Designing a nanobody against a Myxococcia response regulator

The target, a response regulator from Myxococcia (possibly one domain of it): MPTTSDSSCSVLVVEDAVSAGSTLARLLREDGYEVEVVLDGEAAMHRLARAPTPDVLVTDYRLPRADGLEVATFGRRLHPDLGVVMVTSYPEVIARIAPRADVPTVMLSKPLIYAELTRVLEAMSARLLAPA

The starting nanobody, numbered sequentially along its chain: QVKLEESGGGSVQTGGSLRLTCAASGRISIIIIVGWFRQAPGKEREFVSGITVKHGITGYADSVKGRFTISRDNAKNTVDLQMNSLKPEDTAIYYCAAAKRILRRPYTEAFDYWGQGTQVTVSS

Predicted structure:
């Protein structure tokens, strides 16, 4: 039987600015998410390779030591159902990444608007609410 | 503490409709998700439908998709379950439940607060 803590939606945030990552994690935790923050793409891929698997990856497109696309691709290879929110200030990136109907990938523009992020996360989490 | 009260249960014939209401009171600001569960005699309690309070995102069990609709009224602090095209297998005690977290899965153990239940009976 899953425990209460096993039932929570978990989010991995990749953010190289420590204070910004800490602030985002606090806000998401107040909104009912389990949150972990890592500082770069290499740390993100290392974390994605370990159990328990995060349900959603929130990452910047541009990161030190590996880009967000590389992280998302790695995570999807290991966990096909991984939700991905990619944050970018480059609108052309959004146009180049075609949506995949069977994989929840969302691009959000900088500056990040918190209400837009939570709406996307709730929509991704509602797919996880479906009974197995 | 949070208190949940269900209403709207009753008896209908196959093909009929009922509307259940869950009224929330107390420290309702901590509620993130509201859901409906049901339990038929001799069976385990099972998830029916859920809705997120903040953005209104919904989920449904496969057995009720297309027949049941969950909705919320934040002004009244209520969540309704409109049940159409009812079948005898929908007969159960229906429970309102609330969780303080965004849930990966709608397991019974994940919900923190529960109502007392309301009987729904669907006759042939």
């Amino acid at each position: 039987m899953p425990t209460t803590s096993d039932s929570s939606c978990s989010v991995l945030v990749v953010e190289d600015a420590v204070s910004a990552g800490s602030t985002l994690a606090r806000l998401l935790r107040e909104d009912g998410y389990e949150v972990e923050v890592v500082l770069d793409g290499e740390a993100a891929m290392h974390r994605l390779a370990r159990a328990p698997t995060p349900d959603v990856l929130v990452t910047d497109y541009r990161l030190p030591r590996a880009d967000g696309l590389e992280v998302a691709t790695f995570g999807r290879r290991l966990h096909p159902d991984l939700g991905v929110v990619m944050v970018t200030s480059y609108p052309e990136v959004i146009a180049r990444i075609a949506p995949r109907a069977d994989v929840p990938t969302v691009m959000l523009s900088k500056p990040l608007i918190y209400a837009e992020l939570t709406r996307v996360l709730e929509a991704m989490s509602a797919r996880l609410l479906a009974p197995a | 503490q949070v208190k949940l009260e269900e209403s709207g249960g009753g008896s209908v014939q196959t093909g009929g409709s009922l509307r259940l209401t869950c009224a929330a009171s107390g420290r309702i600001s901590i509620i993130i998700i509201v859901g409906w569960f049901r339990q038929a005699p001799g069976k385990e309690r099972e998830f029916v439908s859920g809705i997120t309070v903040k953005h209104g995102i919904t989920g449904y069990a496969d057995s009720v998709k297309g027949r049941f609709t969950i909705s919320r009224d934040n002004a009244k602090n209520t969540v309704d379950l409109q049940m159409n095209s009812l079948k005898p297998e929908d007969t159960a005690i229906y429970y309102c439940a609330a969780a303080k977290r965004i849930l990966r899965r709608p397991y019974t153990e994940a919900f923190d607060y529960w109502g007392q239940g309301t009987q729904v009976t669907v006759s042939s």

Every structure and effect described here is computed rather than measured. The site combines the target's N-terminal stretch, a patch around D31 to Y33, residue D55 and the C-terminal helix. Initially, the nanobody's CDR2 lies against target T118, R119 and E122 on that helix, CDR1 touches target D31, and CDR3 makes backbone hydrogen bonds with target S7, C9 and G32. Each mutant is compared with the reference, the best design up to that point.

The predicted effect of T58->A/K100->S/L103->V/R104->S on binding is strongly negative. The model cannot place this mutant with confidence. Binder T58, K100 and L103 only graze the target in the reference, but R104 in CDR3 forms a salt bridge with target D55 and hydrogen-bonds to the backbone of D6 and S8. Serine may be too small to fill that space, although any of the four mutations could be responsible.

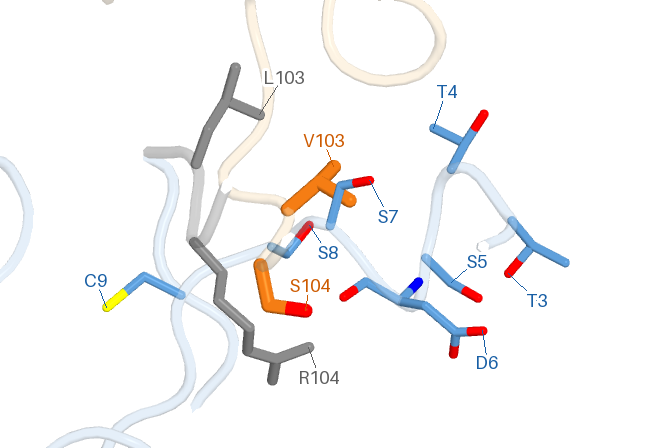
R104->S and L103->V on the reference pose near target T3 to C9, with old side chains gray, new ones orange and target residues blue. Throughout, dashed lines are the polar contacts of just the one model drawn; only those that persist from model to model count as bonds in the text.

Relative to the reference, I57->V/R105->K is predicted to favor complex formation. In CDR2, valine keeps the isoleucine's packing against target E122, A123 and A126 with one carbon fewer. In CDR3, residue 105 gives up target A132 and just brushes S7 and L128. These contacts offer no clear explanation for the gain, but both mutations carry forward.

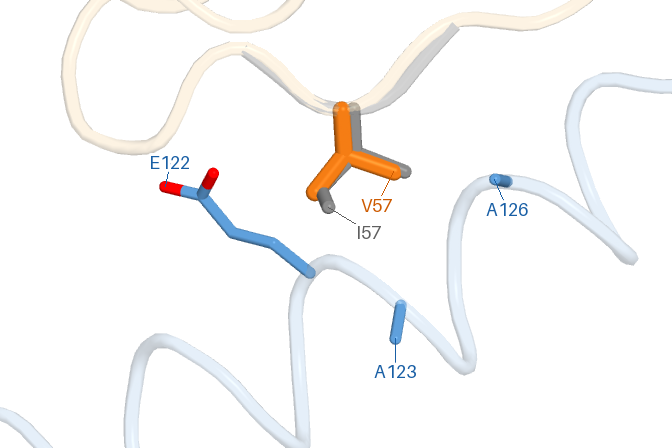
I57->V beside target E122, A123 and A126.

Next, R101->Y, which is expected to hurt binding badly. Binder R101 in CDR3 rests against target T4, and with tyrosine no reliable complex emerges. A flexible, positive side chain probably suits this polar surface, near acidic target E34, better than a rigid neutral ring.

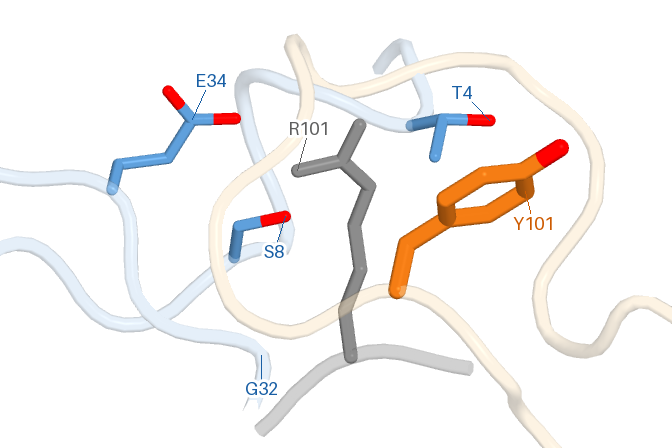
R101->Y on the reference pose, with target T4, S8, G32 and E34.

For R101->K/I102->V/L103->Y/Y107->K, the computed effect on binding is strongly negative. The binding mode becomes uncertain. Among these CDR3 residues, I102 is the most engaged, packing against target C9, G32 and Y33 while pairing its backbone with C9 and G32. R101 touches target T4, Y107 touches P2, and L103 makes only glancing contacts. Trimming I102 or crowding its neighbor could disturb the pairing, but the causes cannot be separated.

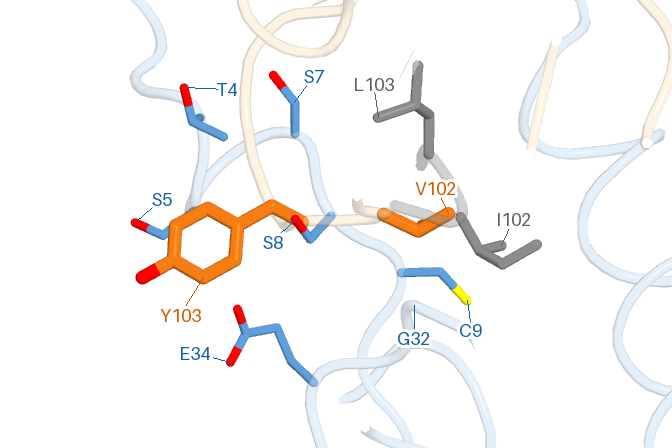
I102->V and L103->Y on the reference pose, near target S7, S8, C9 and G32.

Compared with the reference, I32->K appears in the model to favor complex formation. The CDR1 isoleucine simply lies against target D31. Lysine keeps that contact and adds a hydrogen bond to the backbone of E30, and its positive charge plausibly suits these two acidic residues. Elsewhere, binder K54 gains packing on target T118, while binder V57 loses A123 and A126. K32 joins the reference.

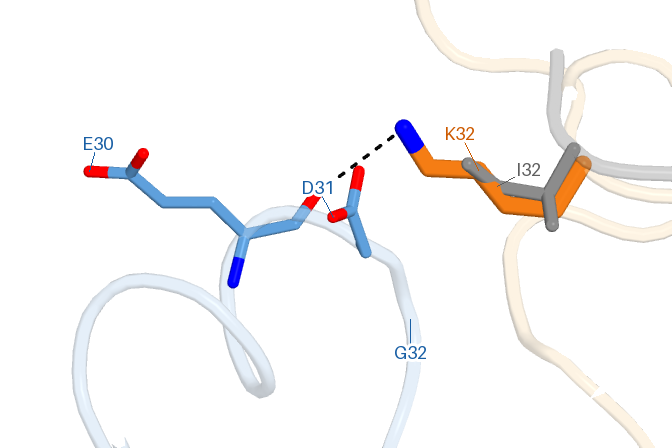
I32->K beside target E30, D31 and G32.

Consider K54->Y/V57->S/P106->R/Y107->W. It is predicted to hurt binding severely, leaving no dependable pose. Tyrosine cannot reproduce the salt bridge from binder K54 to target D31. Serine shrinks the side chain that packs on target E122, and arginine replaces a loop-stiffening proline that rests on target L129. Binder Y107 hardly reaches the target beforehand. Several of these losses could contribute.

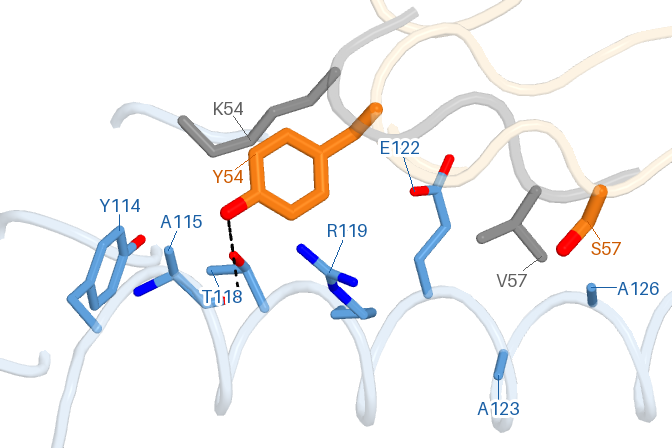
K54->Y and V57->S near target T118, R119, E122 and A126.

The modelled effect of A99->S/R104->V/K105->R/E109->R on binding is positive. All four lie in CDR3. Binder V104 gives up the arginine's salt bridge to target D55, but keeps the backbone bond with S7 and the packing on D55 and L128, and now also meets C9 and S125. This suggests a compact nonpolar group fits here. R109 trades contact with target P2 for a salt bridge to D6, the restored R105 packs on S7, and residue 99 stays out of contact.

Nearby, binder H55 and R101 gain hydrogen bonds to the backbone of target A115 and T4 respectively, while R101 loses a salt bridge to E34. No one mutation can claim the gain, and all four are kept.

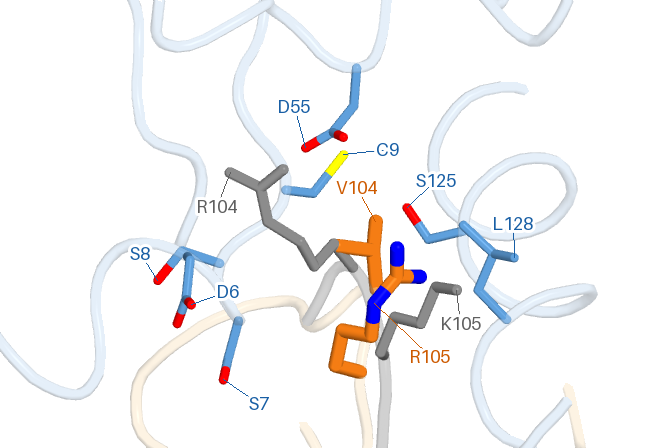
R104->V and K105->R among target S7, C9, D55, S125 and L128.

Against this reference, H55->Y is predicted to strongly disfavor complex formation. Binder H55 in CDR2 nestles among target A115, T118, R119 and E122. Tyrosine retains the hydrogen bonds with T118 and E122, but loses those to the backbone of A115 and R119, along with the packing on A115. Binder K54 and R101 also lose contacts, which new packing by V57 and I102 apparently cannot offset. The small imidazole, with its two nitrogens, seems to fit the helix in a way the longer phenol cannot.

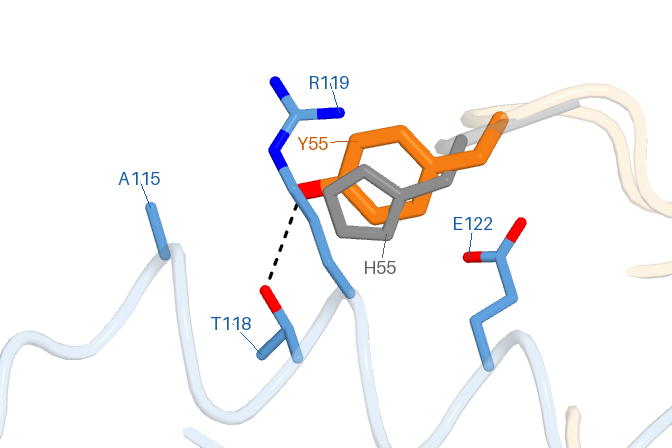
H55->Y against target A115, T118, R119 and E122.

Now take V57->I/I102->S, which is expected to hurt binding. Binder residue 57 packs on target E122 either way. S102 finds hydrogen bonds with target D31 and S125, but loses the backbone pairing with C9 and the packing on C9 and G32. Binder L103 now packs on target C9, Y33 and S125, while binder K32, H55 and R101 each lose a contact. Removing the hydrophobic anchor at 102 is the likelier cause, though it is not tested alone.

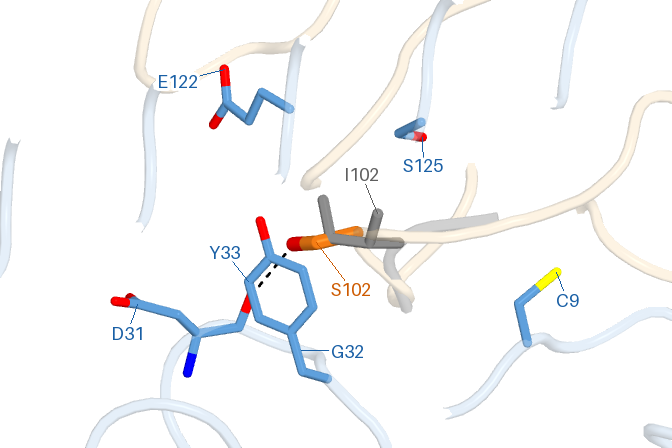
I102->S near target C9, D31, G32, Y33 and S125.

The effect of H55->D/V57->K on predicted binding is strongly negative. The model settles on no convincing arrangement. Aspartate removes the binder histidine's ring and brings a negative charge close to target E122, while lysine replaces the valine packed against that same glutamate. Losing the histidine's hydrogen-bond network would fit the tyrosine result, but K57 may contribute too.

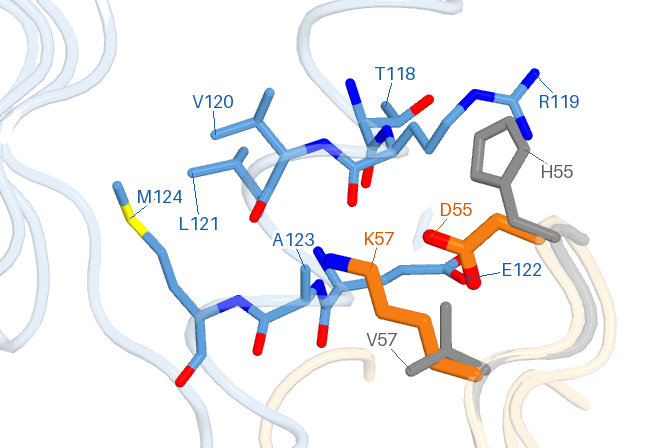
H55->D and V57->K on the reference pose, along target T118 to M124.

Relative to the reference, I102->L/P106->V is computed to disfavor complex formation. Binder L102 keeps both backbone pairings, yet its side chain packs only on target Y33, losing C9 and G32. V106 keeps target L129 but loses A130. Binder R105 gains a backbone bond with target S7, while H55 loses its hold on A115. Both mutations preserve hydrophobicity, so shape or loop conformation probably matters here.

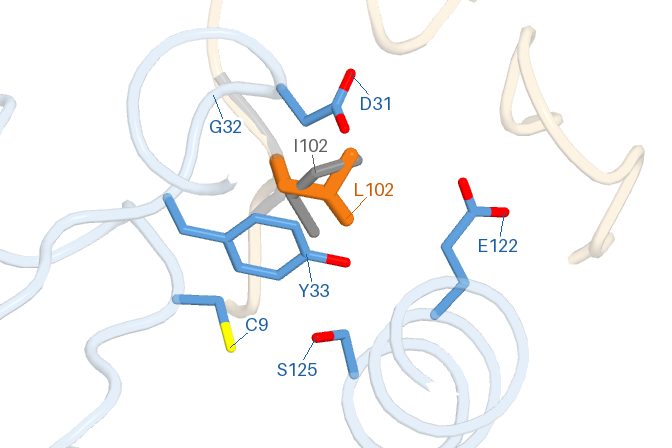
I102->L near target C9, G32 and Y33.

Turning to H55->R/R101->E/L103->M/V104->I, the prediction is that it hurts binding greatly. No trustworthy pose remains. The mutant replaces the binder histidine on the helix and reverses the charge of R101, which hydrogen-bonds to target T4 and S8. The changes at 103 and 104, both next to target S7, are chemically milder and cannot be judged separately.

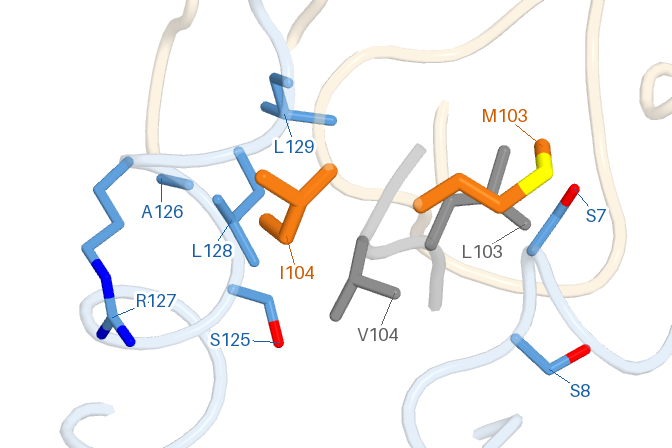
V104->I and L103->M on the reference pose, near target S7, S8, S125 and L128.

The predicted effect of I28->T on binding is neutral. Neither side chain at this CDR1 position makes a lasting contact with the target, which presumably explains the indifference. The reference keeps I28.

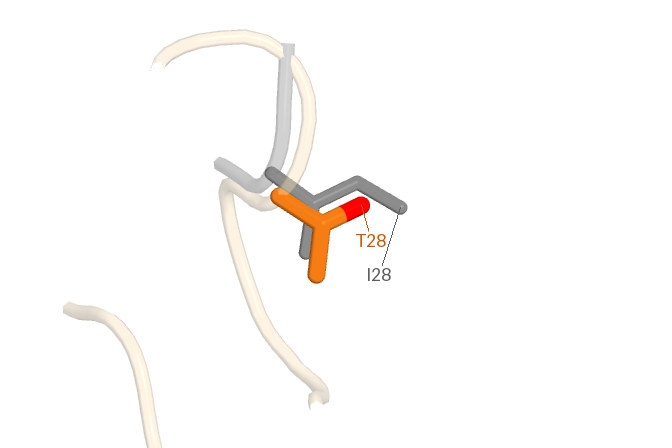
I28->T, with no target residue close enough to draw.

In the model, S29->D/R109->E seems to leave complex formation about where the reference has it. Binder residue 29 in CDR1 stays clear of the target. E109 loses the salt bridge to target D6 and only skims M1 and T4, while binder Y107 gains packing on P2. That salt bridge therefore looks dispensable. Neither mutation is kept.

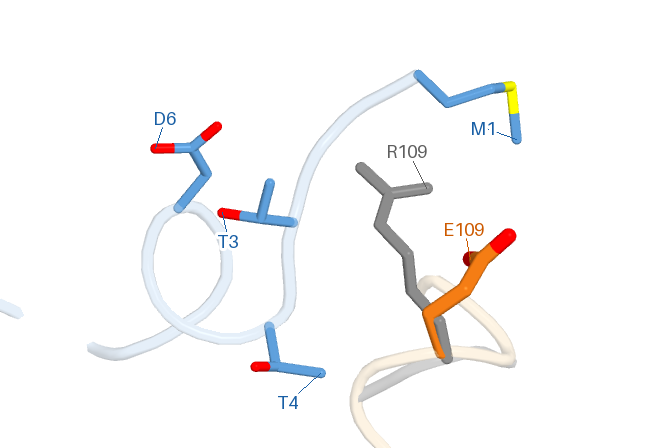
R109->E near target M1, T3, T4 and D6.

Consider R105->K on its own. It is not expected to change binding appreciably. Both binder side chains pack on target S7, and the lysine variant adds a backbone hydrogen bond there without evident benefit. Either basic residue seems acceptable, and R105 stays.

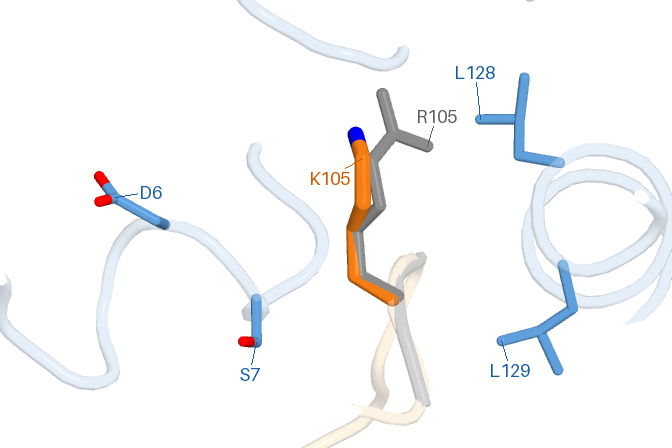
R105->K near target D6, S7, L128 and L129.

The best design overall carries I32->K/I57->V/A99->S/R104->V/E109->R. Its predicted binding is far better than that of the start, and its interface is modelled with confidence.

Its sequence: QVKLEESGGGSVQTGGSLRLTCAASGRISIIKIVGWFRQAPGKEREFVSGITVKHGVTGYADSVKGRFTISRDNAKNTVDLQMNSLKPEDTAIYYCAASKRILVRPYTRAFDYWGQGTQVTVSS

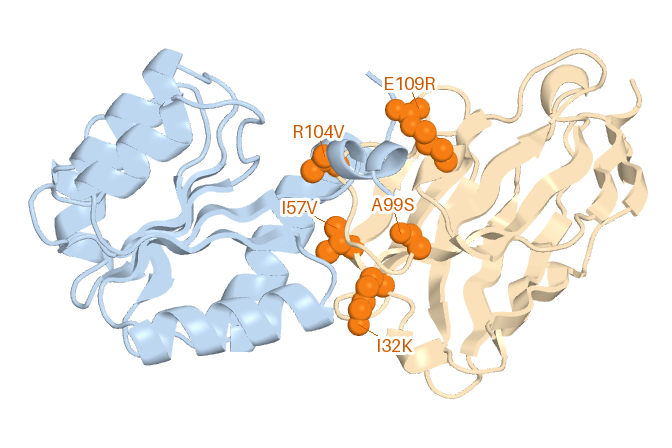
The final complex, with the target pale blue, the nanobody pale orange and side chains that differ from the start as orange spheres.

The predictions favor a binder that holds both the target's C-terminal helix and the surface around C9. On the helix, they favor histidine at binder 55, hydrogen-bonding with target A115, T118, R119 and E122, while binder T52 and a small hydrophobic residue at 57 also engage E122. At the target's acidic E30 and D31, they favor lysines at binder 32 and 54, with the evidence clearest for 32.

In CDR3, the preferred design has arginine at 101 by target T4 and S8, and isoleucine at 102, packing on target C9, G32 and Y33 as its backbone pairs with the target. Valine at 104 and proline at 106 cover target L128 and L129, though neither is tested alone. Binder positions 28, 29, 105 and 109 tolerate the swaps tried. The predictions argue against tyrosine at 55 or 101 and, less directly, against other replacements of H55, reshaping or shrinking I102, and bringing negative charge toward the target's acidic residues.